Substitutions in a minibinder against a Cytophagales nucleotidyltransferase

Our target was a nucleotidyltransferase from Cytophagales: MEYNRAILDIFAIFNSSSVNYLIVGGTAVAYYGYSRKSTNNAGKATNKPDLDFWYNPSYENYFKLLNALEQLGKDVTEYREDPSPDPKNSFFRLEFDDYTLDLLPRIKAPLKFNASFAKKNISQYEDIEIPFISLEDLIQDKETFPRQKDINDIEHLRKF

We began with this 64-residue minibinder: KIERSKDYFPPPEVEKLREKFRKSGKGKKFLEALDKELDKSDNGWIRIKKLKELMKKYDVDIKI

Computed backbone of the complex, before any changes:
């Protein structure tokens, strides 16, 4: 897969901040569809305008997440000063010039983060580790409250 | 610029709302508009402001 510099910076900052997360959604679909088609397509990246990261909603990881967001140039003061943080219910949407990053404390499937994290598929791009949700868990998530585009994605993913 | 979950309706709650209207047979235009918003969301979370806008447009009176 090929990534633009802005997306690579997000991965690098999350990694250097020690944030535990998994790439889900359409970016993960593209990764598995790309991996199944051919190694000759290794240079093609999805530049989907929406990135979906499922993050570990523990308190420890939540504050590491806030550190990463601050390094990305976001003002996180409101969240650091919140006397009653609730990471398990904290969805974030961050707008960038050309992309949106959604940070999900939960996905649709009733999966536990740590169990899915243990099954992760780590992709390496340059010196950057990129953690993807497992194919099995990706399919289960798309099977939960499925829309037609989710059904189409499942058909693509299951062919290979 | 950072939006939080109190600004968004989570997927299980969206599904409950969809089921309510599907069972009643009423609010077909609202349900169609909601389904279009769901198609725009990769992860199924819906902006509450948009949901309220649709409810007002189609005369839906449900507390969320």
């Amino acid at each position: 897969m090929e990534y633009n510099r802005a997306i690579l910076d997000i991965f690098a900052i999350f990694n250097s901040s020690s944030v535990n997360y998994l790439i889900v959604g359409g970016t993960a679909v593209a990764y598995y569809g790309y991996s199944r088609k051919s190694t000759n397509n290794a240079g093609k990246a999805t530049n989907k305008p929406d990135l979906d990261f499922w993050y570990n909603p523990s308190y420890e990881n939540y504050f590491k997440l806030l550190n990463a967001l601050e390094q990305l140039g976001k003002d996180v003061t409101e969240y650091r000063e919140d006397p009653s943080p609730d990471p398990k219910n904290s969805f974030f949407r961050l707008e960038f010039d050309d992309y949106t990053l959604d940070l999900l404390p939960r996905i649709k499937a009733p999966l536990k983060f740590n169990a899915s994290f243990a099954k992760k598929n780590i992709s390496q791009y340059e010196d950057i580790e990129i953690p993807f949700i497992s194919l099995e868990d990706l399919i289960q998530d798309k099977e939960t409250f499925p829309r037609q585009k989710d059904i189409n994605d499942i058909e693509h993913l299951r062919k290979f | 610029k950072i939006e939080r979950s109190k600004d968004y309706f989570p997927p299980p709650e969206v599904e409950k709302l969809r089921e309510k209207f599907r069972k009643s047979g009423k609010g077909k235009k609202f349900l169609e508009a909601l389904d279009k918003e769901l198609d725009k969301s990769d992860n199924g979370w819906i902006r509450i402001k948009k949901l309220k806008e649709l409810m007002k447009k189609y005369d839906v009176d449900i507390k969320i």

The site ran from a target strand carrying Phe91, Phe92 and Arg93, past the acidic Asp52 and Asp102, to Phe145, Arg147 and Lys149. All structures were computed, and every effect came from comparing predicted interfaces, with nothing measured. Each step modified the best binder so far, the baseline.

The first step was S41N, at a loop serine whose backbone hydrogen-bonded to the target's Arg147 and Lys149. It was expected to strengthen the complex greatly, and it became the baseline. Asn41 kept only the Arg147 bond, but the binder's Asp39 and Asp42 gained salt bridges to Arg147 and Lys149 respectively, so the benefit probably lay in better placed neighbours.

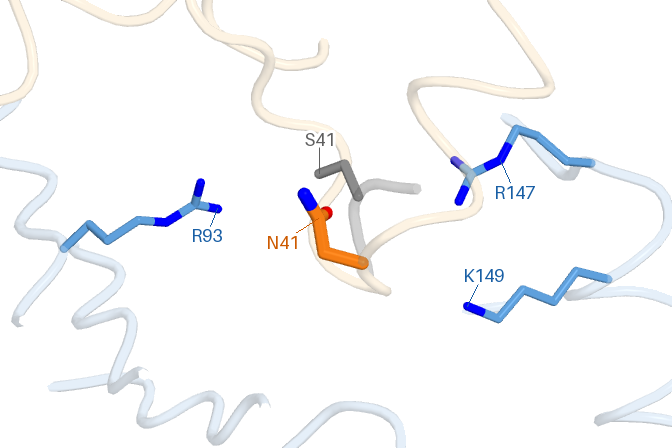
S41N beside target Arg93, Arg147 and Lys149, with the old side chain gray, the new one orange and target residues blue. Each close-up shows one of several predicted models, with close polar atoms joined by dashes; the text goes by what most predictions agree on, which may be fewer bonds.

Next came R4E/P10N. The binder's Arg4, on its first strand, paired with target Glu78 and Asp82 and rested against Tyr79, while its Pro10 grazed target Arg106. With these substitutions, binding would probably be severely compromised. No reliable pose emerged; repulsion between glutamate and those acids was plausible, but so was loosening of the loop without proline.

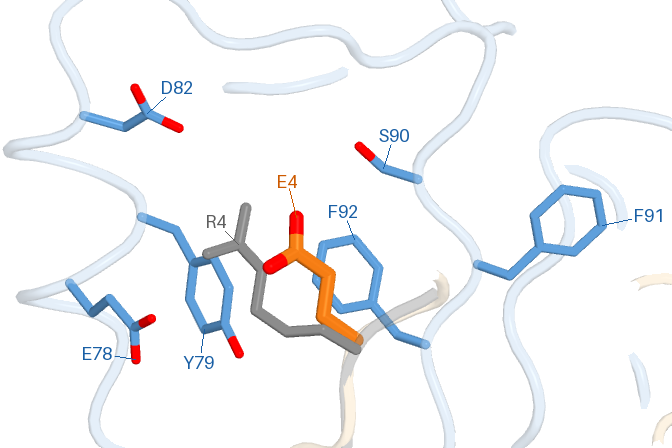
R4E with target Glu78, Tyr79, Asp82 and Phe92.

Y8E replaced a loop tyrosine that lay against target Phe91 and Arg93 and hydrogen-bonded to the latter. Where it was made, predicted affinity fell steeply. The binder could not be placed with confidence, suggesting that a charge complementary to Arg93 could not replace the ring.

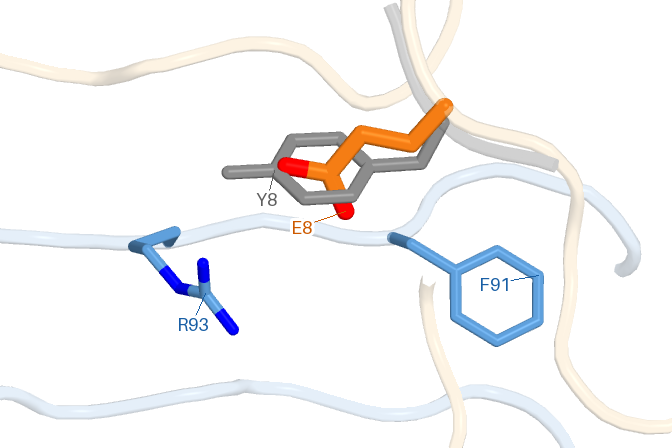
Y8E with target Phe91 and Arg93.

D42N/G44R changed two loop residues. Asp42 touched target Gly25 and Gly26 and bridged to Lys142 and Lys149; the binder's Gly44 brushed target Arg147. In this variant, modelled recognition was poorer. The pose shifted, Asn42 scarcely reached target Asp50, and Arg44 pressed against the like-charged Arg147. Lost attraction or new repulsion could have been responsible.

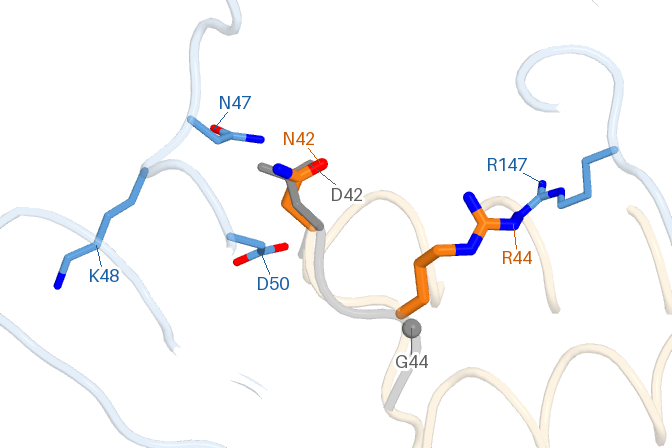
D42N/G44R near target Asp50 and Arg147, with the old binder overlaid on the new pose.

In D39E/K40H, the original Asp39, on the second helix, formed a salt bridge with target Arg147, and neighbouring Lys40 just reached target Asp50. After this step, the binder was predicted to bind more loosely. Glu39 still held target Lys149 but lost the bridge, perhaps through its extra length, while His40 remained marginal.

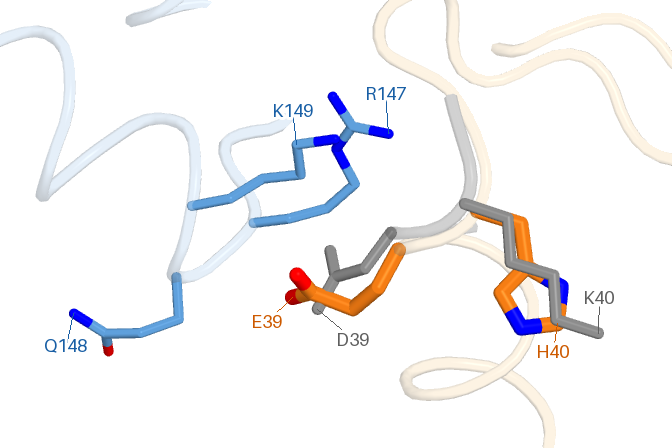
D39E/K40H with target Arg147, Gln148 and Lys149.

R4K/D39E conserved the charges that paired with the target's Glu78, Asp82 and Arg147. The variant was one to drop, with worse computed binding. Lys4 made only glancing contacts, and Glu39 hydrogen-bonded to the backbone of target Gln148, but neither formed a salt bridge. Geometry apparently mattered alongside charge.

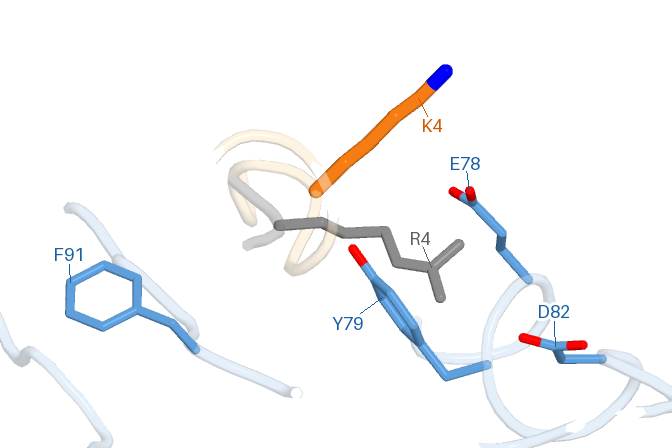
R4K with target Glu78, Tyr79, Asp82 and Phe91.

R4Q/D42E replaced that same arginine and the aspartate bridging to target Lys142 and Lys149. The pair was expected to weaken the complex greatly. Gln4 lay against target Tyr79 and Phe92, Glu42 hardly touched anything, and the binder's Ser5 lost several contacts. The longer acid may have fitted poorly, though its effect was not isolated.

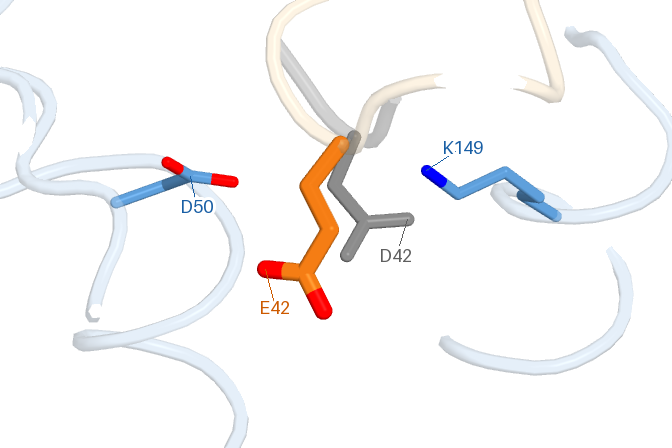
D42E near target Asp50 and Lys149, with the old binder overlaid on the new pose.

S5D/E15D altered a loop serine bonded to the backbone of target Asn89 and Phe91, and a first-helix glutamate resting on target Phe145. With both made, binding would probably suffer badly. Asp15 retained its contact, whereas Asp5 merely touched Asn89, making the lost hydrogen bonds the likelier cause.

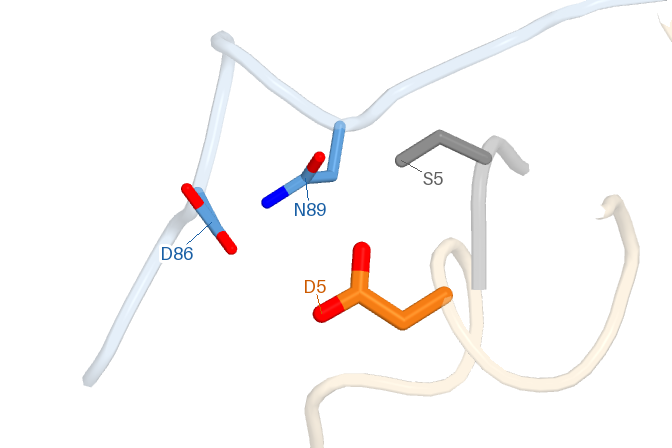
S5D near target Asp86 and Asn89, with the old binder overlaid on the new pose.

E15Y/R18K changed that glutamate again, along with an arginine on the same helix that skimmed target Phe145, Pro146 and Arg147. Here predicted affinity dropped sharply. Tyr15 still met Phe145, and Lys18 had no lasting contact. Such small differences did not explain so large a loss.

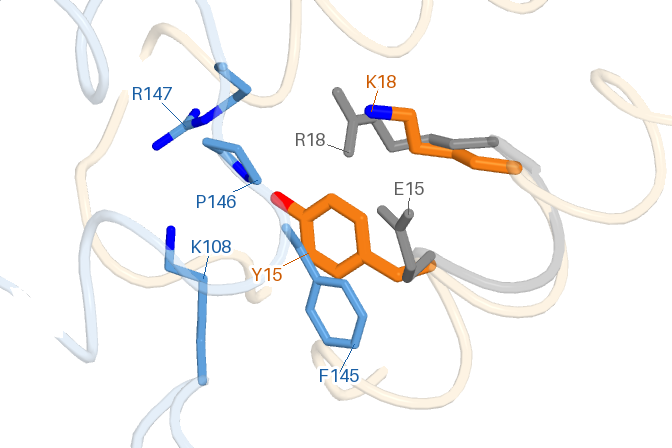
E15Y/R18K with target Lys108, Phe145, Pro146 and Arg147.

I2E/P12E replaced a strand isoleucine nestled against target Lys74, Tyr79, Phe92 and Leu94, and a first-helix proline grazing target Arg106 and Phe145. In this variant, modelled recognition was better, and both substitutions were carried forward. Glu2 found no stable partner, but Glu12 formed a salt bridge with Arg106 and leaned on Phe145, which probably outweighed the lost packing.

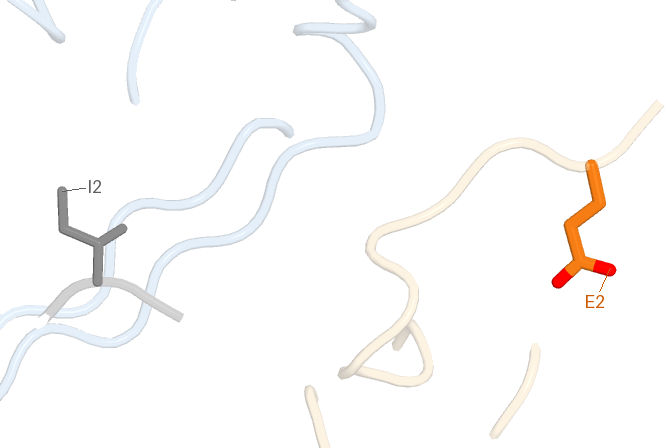
I2E, with the old binder overlaid on the new pose and no target residue near enough to draw.

Then came R4N/Y8F. In this baseline the binder's Arg4 no longer held any steady contact, while its Tyr8 still lay against target Phe91 and Arg93. After the step, the binder was predicted to bind more tightly, giving a new baseline. Asn4 hydrogen-bonded to target Tyr79, possibly anchoring the strand again. Phe8 preserved the ring contacts, so the hydroxyl seemed dispensable.

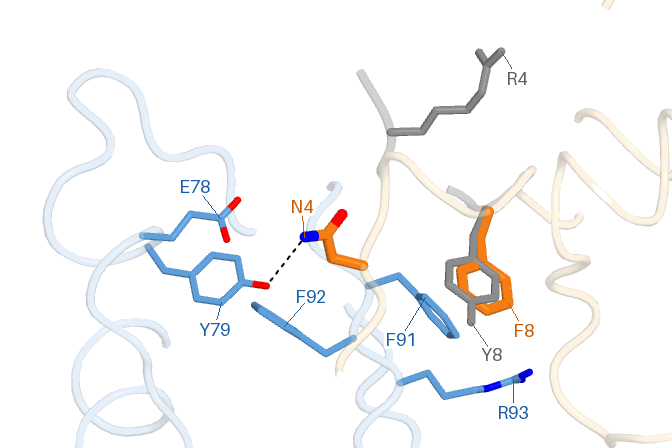
R4N/Y8F near target Tyr79, Phe91 and Arg93, with the old binder overlaid on the new pose.

L38I/D42Q changed a second-helix leucine whose backbone bonded to target Arg147, and the aspartate holding target Gly26 and Lys149. This variant was discarded, its computed binding far worse. Ile38 touched Arg147 without the hydrogen bond, and Gln42 made no lasting contact. That again suggested a need for aspartate, although either substitution could have contributed.

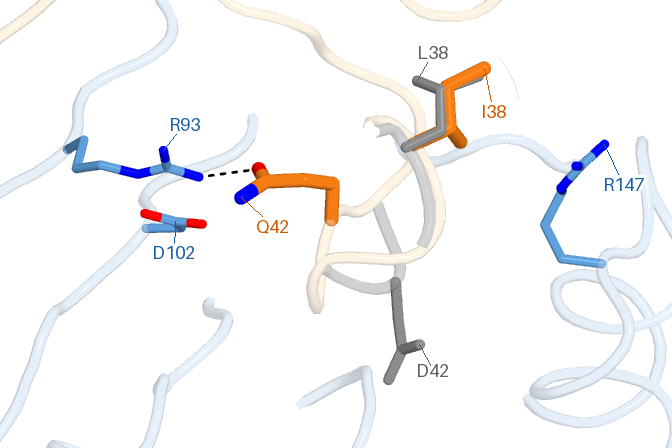
L38I/D42Q near target Arg93, Asp102 and Arg147, with the old binder overlaid on the new pose.

S5L/D39Y replaced the serine bonded to target Asn89 and Phe91 and the aspartate paired with target Arg147. It was expected to weaken the complex. Leu5 reached target Tyr79 and Phe92, and Tyr39 kept hold of target Lys149. However, the serine's bonds, the salt bridge and the backbone link from binder Glu3 to target Arg93 all vanished, apparently costing more than the new packing repaid.

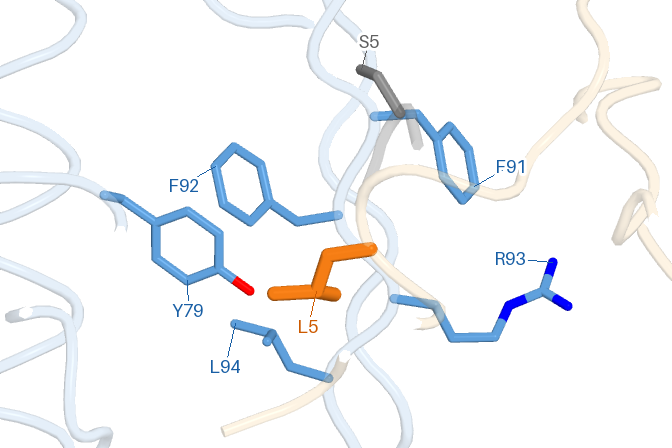
S5L near target Tyr79, Phe91 and Phe92, with the old binder overlaid on the new pose.

E2I/N41H followed. By now the binder's Glu2 touched target Leu94 and bridged to Lys74, while its Asn41 bonded through the backbone to target Arg147. With this pair, binding would probably be improved, and it became the baseline. Ile2 regained its original packing; His41 kept the backbone bond and added packing and a hydrogen bond with target Arg93. Either gain could have accounted for the result.

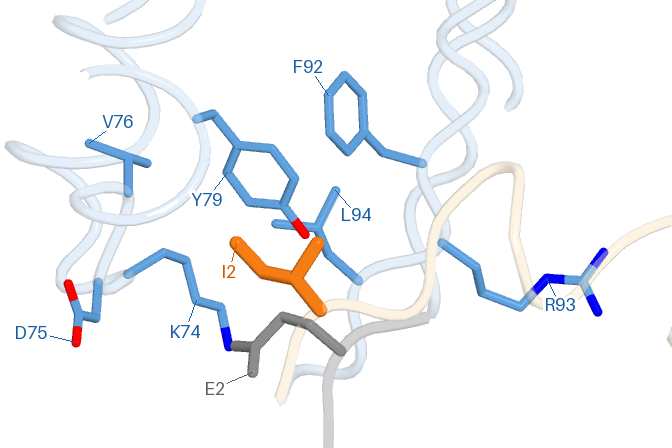
E2I with target Lys74, Tyr79, Phe92 and Leu94.

N4K/E12P removed the asparagine bonded to target Tyr79 and the glutamate paired with target Arg106. Where these substitutions were made, predicted affinity declined. Lys4 traded the hydrogen bond for a salt bridge to target Glu78, and Pro12 only brushed target Phe145. The new bridge seemingly could not cover both losses.

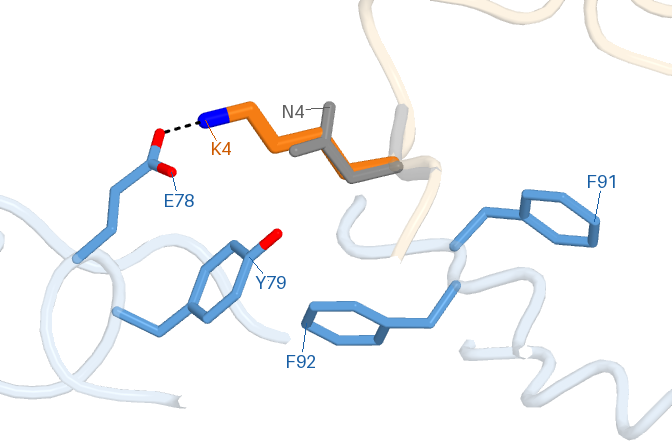
N4K with target Glu78, Tyr79, Phe91 and Phe92.

E3L/K26E changed a strand glutamate paired backbone to backbone with target Arg93, and a loop lysine with no regular target partner. In this variant, modelled recognition was about the same, and the baseline stood. Leu3 kept the pairing and Glu26 stayed unengaged, so presumably neither side chain mattered much.

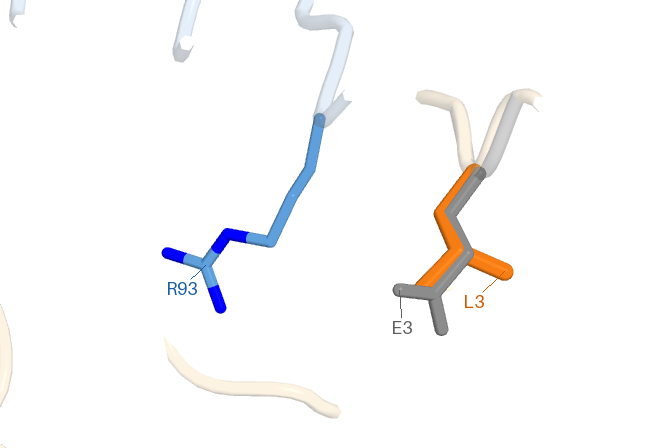
E3L with target Arg93.

The best design was therefore the one reached with E2I/N41H: KIENSKDFFPPEEVEKLREKFRKSGKGKKFLEALDKELDKHDNGWIRIKKLKELMKKYDVDIKI

It differed from the start by R4N/Y8F/P12E/S41H, and was predicted to bind far better, with a confidently modelled interface.

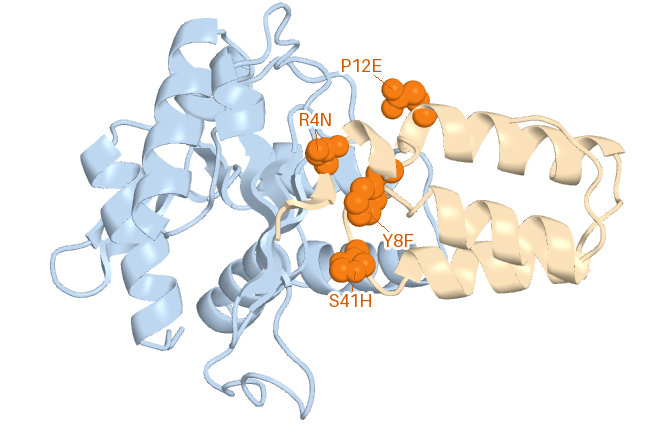
The final complex, with the target pale blue, the binder pale orange and side chains changed from the start as orange spheres.

So what did this target want? Around its Tyr79 and its Phe91 strand, the predictions favored a binder with hydrophobic Ile2, backbone pairing at position 3, small hydrogen-bonding residues in Asn4 and Ser5, and an aromatic ring at 8. Toward the target's basic residues, they favored Glu12 facing Arg106, His41 facing Arg93, and the short acids Asp39 and Asp42 facing Arg147 and Lys149. They disfavored an acid in place of the ring, and every variant that replaced the binder's Ser5, Glu15, Asp39 or Asp42, even when charge was conserved. Most substitutions came in pairs, so these preferences remained inferences about the individual positions.